# Shaping an antibody to a LysR-type helix-turn-helix domain

The surface this antibody Fv covers is mostly helical, rich in charged and polar side chains, and bordered by a short strand. It belongs to a bacterial HTH lysR-type domain-containing protein. All structures and binding outcomes here come from computer predictions, not experiments.

Target: MLDFRMETFLTVCNDMNFTHAAEHLNLTQPAVSQHIKHLEKTYGTELFIRDKKKLRLTPAGEILRSALETMRNDENTLKNECRRV

Starting design: VH: DVQLQESGPSLVKPSQTLSLTCSVTGDSISSDRWSWIRKFPGNRLEYMGYVGYSGVRYYNPSLKSRISITRDTSKNQYYLDLNSVTTEDTATYYCANSSFNYWGQGTLVTVSA VL: DIVLTQSPATLSVTPGNSVSLSCRASQSVGTYLHWYQQKSHESPRLLIKYASHSESGIPSRFRGRGRGTRFRLSINSVETEDFGMYFCQQTYNLPYTFGGGTKLEIK

Backbone model:
């Protein structure tokens, strides 16, 4: 269900740091940036902003973060339900 | 450097609403998620929920019908309301930022008749 | 909910010795597992994030490792200021959950 770029997005959100997300995911920082740019194009809006040295979610970014977390929880629930049959 | 401070009553009677305030300095609450966590006697920690940007909220299902987390961006504060408390809600309540590297000092709330 | 089980519940150690604390998850949390120290009358202090990455300002004697369901926090050459409670936390699924804690105490 979740695209690997969506997992990249959630990983950036956990630390609000592209370089740390890259290290965690075994990706380059440019690859992380490309994943985020793709998502911003897909949703037609910026998901992060830089305020001086700090990275922040935009309102759209927070909405996306919450929606993706719900989808990940639901996917895990679905997998558990399927294993019961 | 982010600082959080919990405030509110230390004693609440059963069936009442527990209401706490978290005051944040060093960052704007409008651009991040802000959480409430509580620690029961016996060292059990429970994640209660968050309020995020644009008013997005999450509540732990264990508290769903009783919990409300709100914010006031003009005061840079966010709030916890826990309805219909019992003695089992006696705990130290903490506020924390989204990465959990900044916590308030915690405030002990005792629920007792 | 993802259950985190910490062991041992209590660990007695003489300062200068090394210890290892265990955290086991009821299902995979990837590397979204974090370690906290909490001393009496203090708030939790983040030590290790994402299983193995030290938070800024944390002494190098604290090291974390693990992935999936099994995680460890090592403290090399325990110092007197290290005594207190240690908690693990997962942030893979909501609600986030914490382990029951390990008390590190002087032998």

Numbering runs sequentially along each chain, rather than following an antibody scheme. Initially, the heavy chain covers the target from R56 to E69, with heavy-chain R33 forming salt bridges to target E62 and E69. The light chain spans target T11, N14, D15 and H24 on one side and R72, N73 and N76 on the other. Each step is compared with the running best.

## Step 1

What does light-chain N93Q do in CDR-L3?

Prediction: The mutation is predicted to be harmless. Asparagine hydrogen-bonds to target N73 and N76, while the longer glutamine keeps only the N76 bond. Light-chain H53 gains contact with target H24, perhaps compensating. The starting design remains the running best.

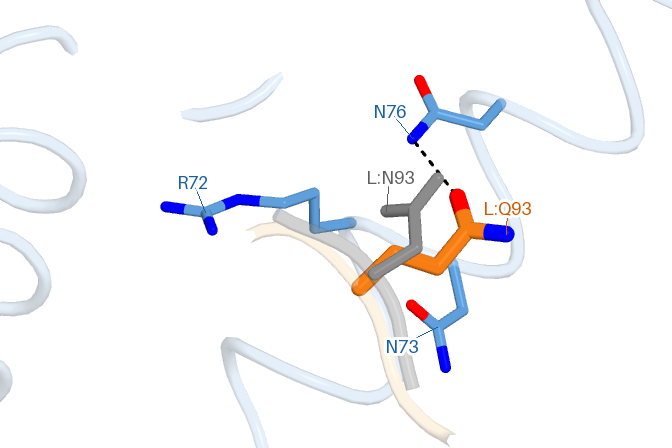
Light-chain N93Q beside target R72, N73 and N76, with the old side chain gray, the new one orange and target residues blue. Each close-up shows one of several predicted models, with close polar atoms joined by dashes; some don't hold up in repeat predictions, and the text doesn't count them.

## Step 2

How does light-chain N93R fare?

Prediction: It is expected to reduce affinity. Asparagine bonds to target N73 and N76, but with arginine the complex cannot be modelled reliably. A charged group may suit these neutral amides poorly, though the cause is uncertain. N93 stays.

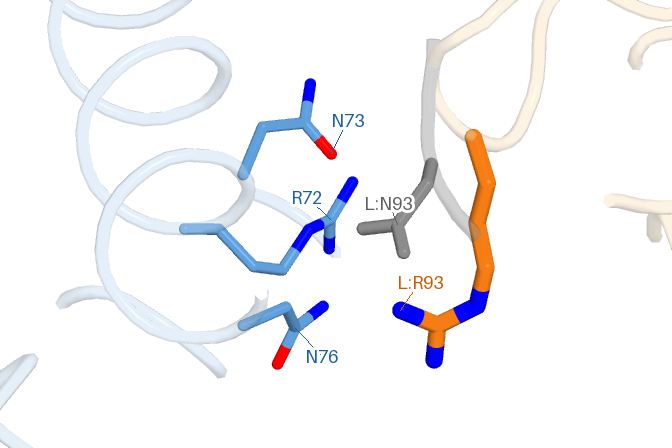
Light-chain N93R with target R72, N73 and N76.

## Step 3

What follows from heavy-chain Y53W in CDR-H2?

Prediction: Binding is predicted to change little. Tyrosine rests against target T58, P59 and E62. Tryptophan retains only P59, while heavy-chain S54 picks up E62. The larger ring apparently finds no extra surface to cover, and it is not kept.

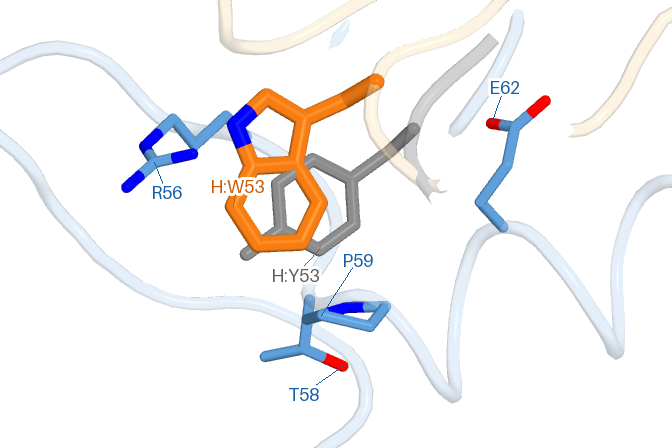
Heavy-chain Y53W with target R56, T58, P59 and E62.

## Step 4

How does light-chain Y32W in CDR-L1 affect binding?

Prediction: It is predicted to boost binding. Tyrosine hydrogen-bonds to target T11 and lies against N14. Tryptophan instead packs against target L10, T11 and R72, suggesting that broad nonpolar coverage is worth more here than the hydroxyl's bond. Light-chain Q27 and Y50 also gain hydrogen bonds to target N80 and N14, respectively. W32 joins the running best.

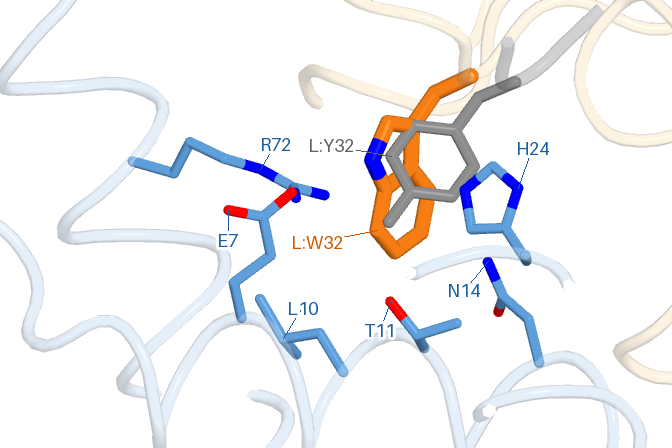
Light-chain Y32W with target E7, L10, T11, N14, H24 and R72.

## Step 5

What happens with heavy-chain S31D in CDR-H1?

Prediction: The predicted effect is neutral. Serine only grazes target K54 and R56, and so does aspartate. Opposite charges could attract, but no salt bridge forms. S31 stays.

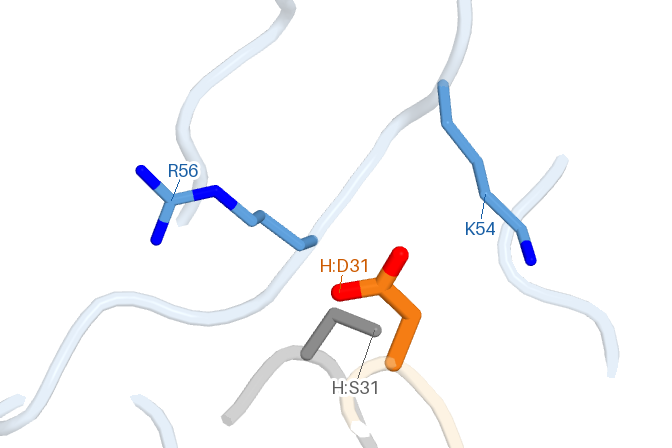
Heavy-chain S31D with target K54 and R56.

## Step 6

What does light-chain N93D do?

Prediction: The predicted effect is strongly negative. Asparagine touches and hydrogen-bonds to target N73 and N76, whereas the aspartate design has no dependable binding pose. Aspartate is similar in shape but charged, and cannot donate a side-chain hydrogen bond. Together with step 2, this suggests that either charge is unwelcome. N93 is retained.

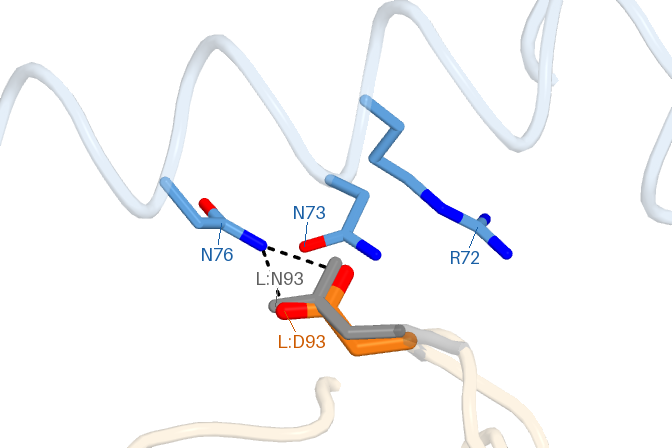
Light-chain N93D with target R72, N73 and N76.

## Step 7

How does heavy-chain S98N in CDR-H3 fare?

Prediction: It is expected to enhance affinity. Serine hardly reaches target C13 and R65. Asparagine hydrogen-bonds to R65 and to the backbone of target C13 and N14, while heavy-chain S99 gains a bond to the N14 backbone. The longer amide, both donor and acceptor, seems well suited to bridging these groups. N98 is carried forward.

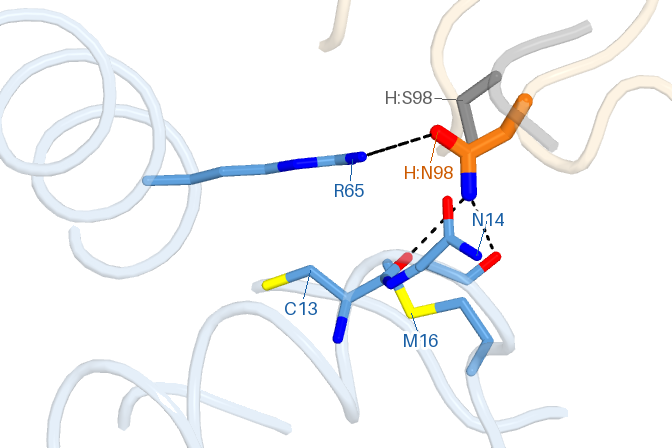
Heavy-chain S98N with target C13, N14, M16 and R65.

## Step 8

What is the effect of light-chain Y50I in CDR-L2?

Prediction: The mutation is predicted to be harmful. Tyrosine covers target T11, N14 and H24 and hydrogen-bonds to N14. Isoleucine makes no lasting contact, and light-chain Q27 loses its bond to target N80. A branched, nonpolar side chain may fit this polar patch badly. Y50 stays.

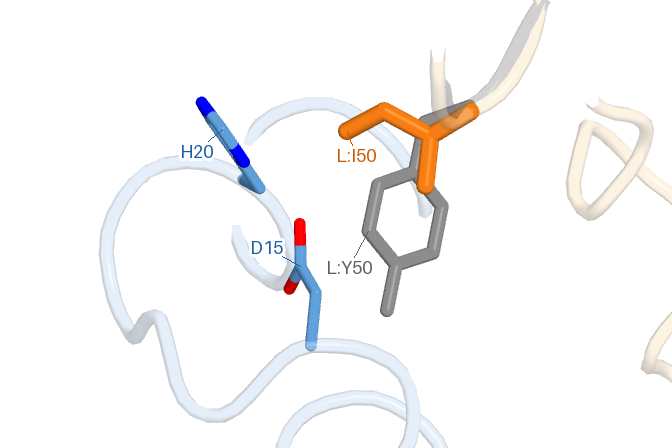
Light-chain Y50I with target D15 and H20, the old binder overlaid on the new pose.

## Step 9

And light-chain Y50S?

Prediction: Affinity is expected to hold steady. Serine keeps only tyrosine's contact with target H24. However, light-chain W32 now touches target N14, and light-chain K49 bonds to the N14 backbone and packs against target D15. Neighbours seem to compensate, so losing the ring cannot alone explain step 8. The running best is unchanged.

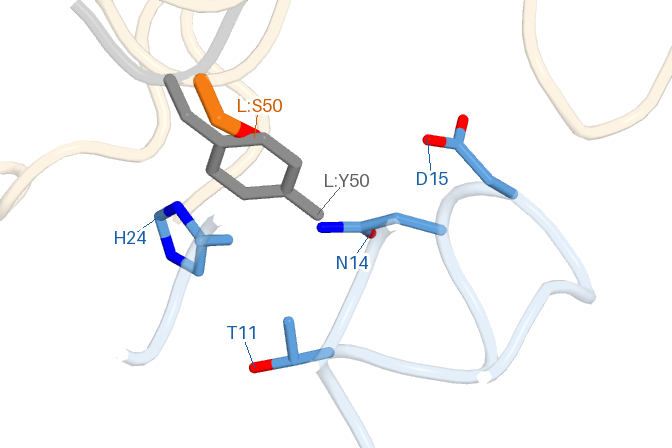
Light-chain Y50S with target T11, N14, D15 and H24.

## Step 10

What do heavy-chain D32Y in CDR-H1 and heavy-chain Y50K in CDR-H2 do together?

Prediction: They are predicted to diminish binding sharply. Beforehand, heavy-chain D32 has no consistent target contact and heavy-chain Y50 just brushes target S66 and E69. Afterwards, the antibody's placement is uncertain. These sparse contacts do not explain the loss, and neither mutation can be blamed alone. Both are dropped.

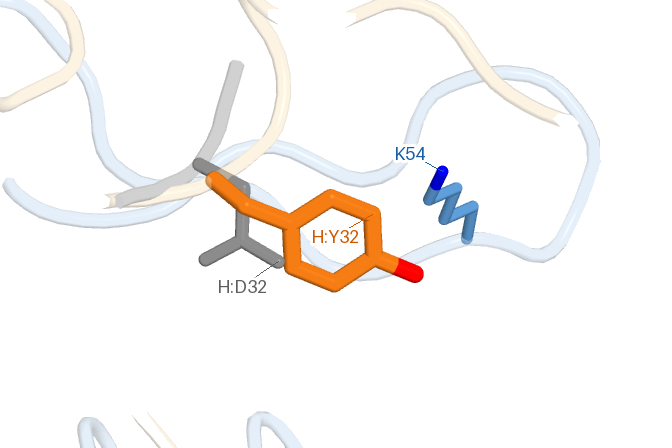
Heavy-chain D32Y with target K54.

## Step 11

How do light-chain Y50L and N93E fare as a pair?

Prediction: The pair is expected to reduce affinity greatly. Leucine keeps tyrosine's contact with target H24 but loses T11 and N14. Glutamate keeps asparagine's bond to target N76 but loses N73. The result fits the earlier trouble with a nonpolar branch at light-chain 50 and charge at light-chain 93, though their shares cannot be separated. Neither is kept.

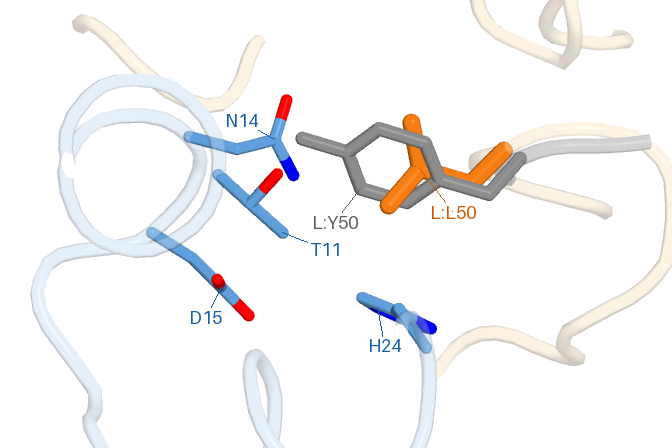
Light-chain Y50L with target T11, N14, D15 and H24.

## Step 12

What does light-chain L94S change in CDR-L3?

Prediction: Predicted binding stays about level. Serine gives up leucine's packing against target E69, but the hydrogen bond to target N73 survives because it comes from the antibody's backbone. The side chain appears to matter little. L94 stays.

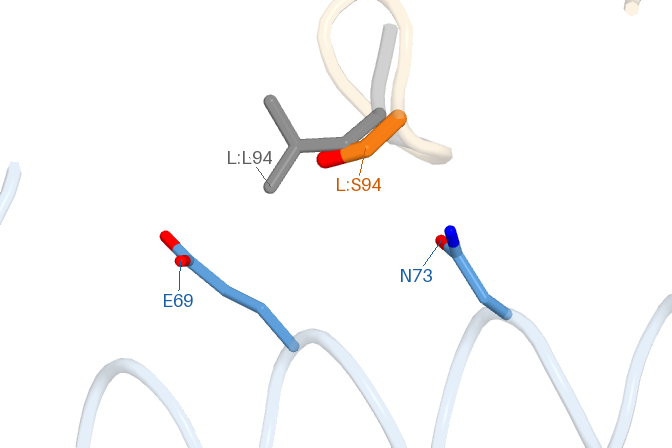
Light-chain L94S with target E69 and N73.

## Step 13

What comes of heavy-chain Y53I?

Prediction: The mutation is predicted to be helpful. Tyrosine now lies against target T58 and E62. Isoleucine keeps E62 and trades T58 for L57, while heavy-chain R33 gains a hydrogen bond to target S66. Since tryptophan brought no gain, a compact hydrophobic side chain may settle here better than a ring. I53 enters the running best.

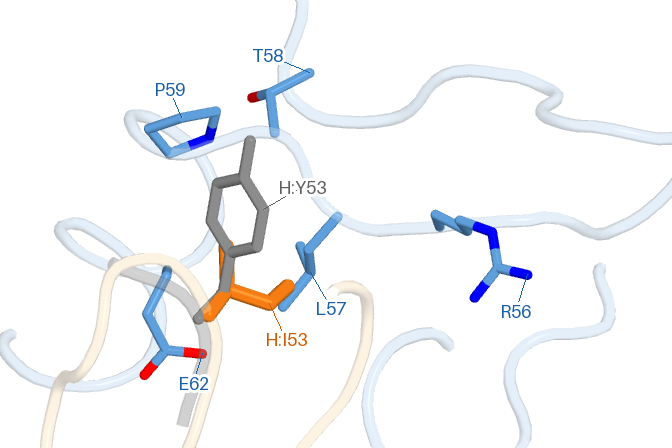
Heavy-chain Y53I with target R56, L57, T58, P59 and E62.

## Step 14

What happens when heavy-chain S54A in CDR-H2 accompanies light-chain N93Y?

Prediction: The predicted effect is positive. Serine only skims target P59, whereas alanine packs against its nonpolar ring. Tyrosine keeps asparagine's packing against target N73 and N76 and its N76 bond, trading the N73 bond for contact with target R72. Heavy-chain R33 loses its bond to target S66 but packs against E62. Added packing without added charge may explain the gain, though neither mutation is tested alone. Both are carried forward.

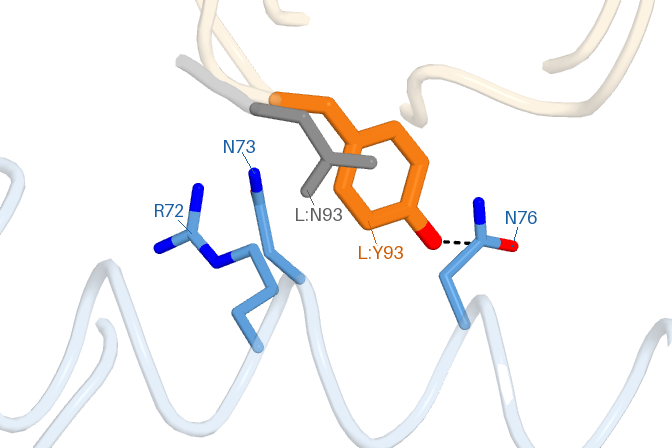
Light-chain N93Y with target R72, N73 and N76.

## Step 15

How does light-chain G30S in CDR-L1 fare?

Prediction: It is predicted to be harmless. Glycine has no stable target contact, and serine only just reaches target E7, probably too lightly to matter. G30 stays.

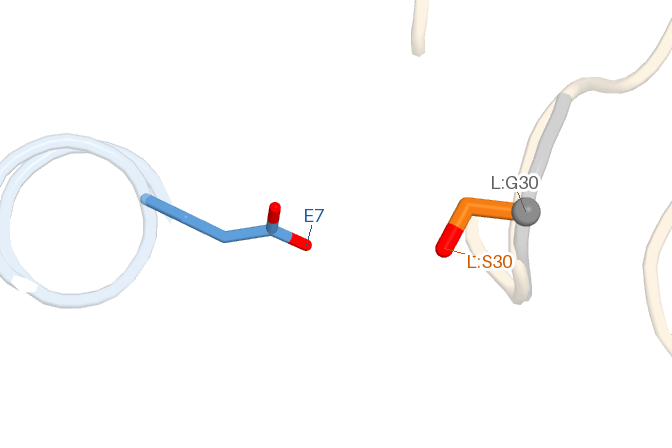
Light-chain G30S with target E7.

## Step 16

What do heavy-chain D32G and light-chain H53F, in CDR-L2, do together?

Prediction: Little change in affinity is expected. Glycine loses aspartate's faint contact with target M16 and R65. Phenylalanine keeps histidine's packing against target H24 and adds E23, while heavy-chain A54 gains target I63. The effects may be small or may cancel. Neither mutation is adopted.

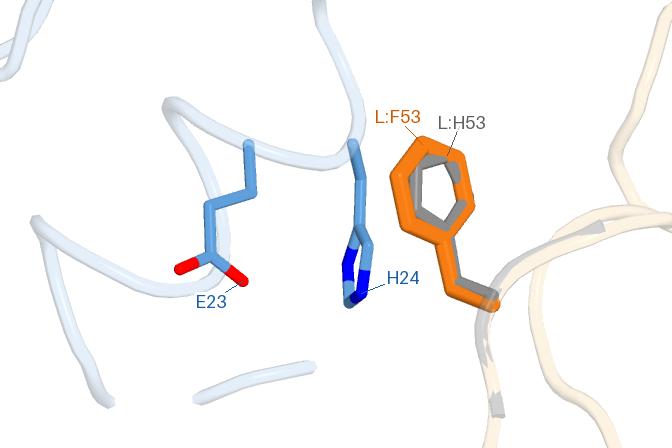
Light-chain H53F with target E23 and H24.

## The resulting design

The overall best comes from step 14 and carries heavy-chain Y53I, S54A and S98N with light-chain Y32W and N93Y. It is predicted to bind far better than the start, with a confidently modelled interface.

Final design: VH: DVQLQESGPSLVKPSQTLSLTCSVTGDSISSDRWSWIRKFPGNRLEYMGYVGIAGVRYYNPSLKSRISITRDTSKNQYYLDLNSVTTEDTATYYCANNSFNYWGQGTLVTVSA VL: DIVLTQSPATLSVTPGNSVSLSCRASQSVGTWLHWYQQKSHESPRLLIKYASHSESGIPSRFRGRGRGTRFRLSINSVETEDFGMYFCQQTYYLPYTFGGGTKLEIK

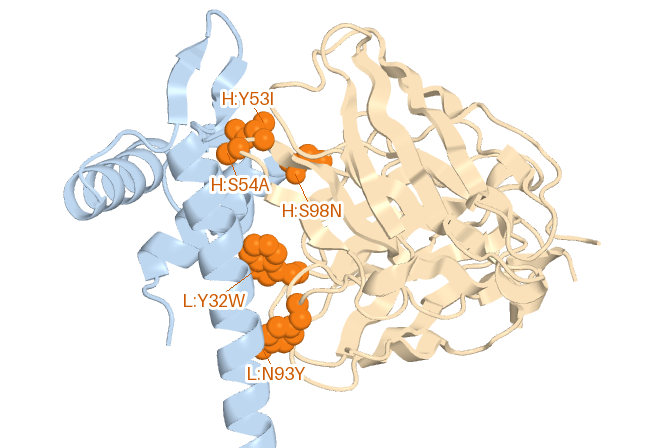
The final complex, with the target pale blue, the binder pale orange and side chains that differ from the start as orange spheres.

## What this target wants from a binder

The predictions favor a broad aromatic ring at light-chain 32, covering target L10, T11 and N14, and an amide at heavy-chain 98, linking target R65 to the C13 and N14 backbone. Near target P59 and E62, they favor a compact hydrophobic residue at heavy-chain 53. Alanine at heavy-chain 54 and tyrosine at light-chain 93, the latter spanning target R72, N73 and N76, are supported only as a pair.

The modelled interface also rests on positions never varied here. Heavy-chain R33 forms salt bridges with target E62 and E69, light-chain K49 with target D15, and heavy-chain D27 with target K54. Light-chain Y92 and L94 supply backbone hydrogen bonds to target R72 and N73, and the latter bond survives with serine.

At light-chain 50, the predictions favor tyrosine or serine over isoleucine. They argue against charge at light-chain 93, and against combining heavy-chain D32Y with Y50K or light-chain Y50L with N93E.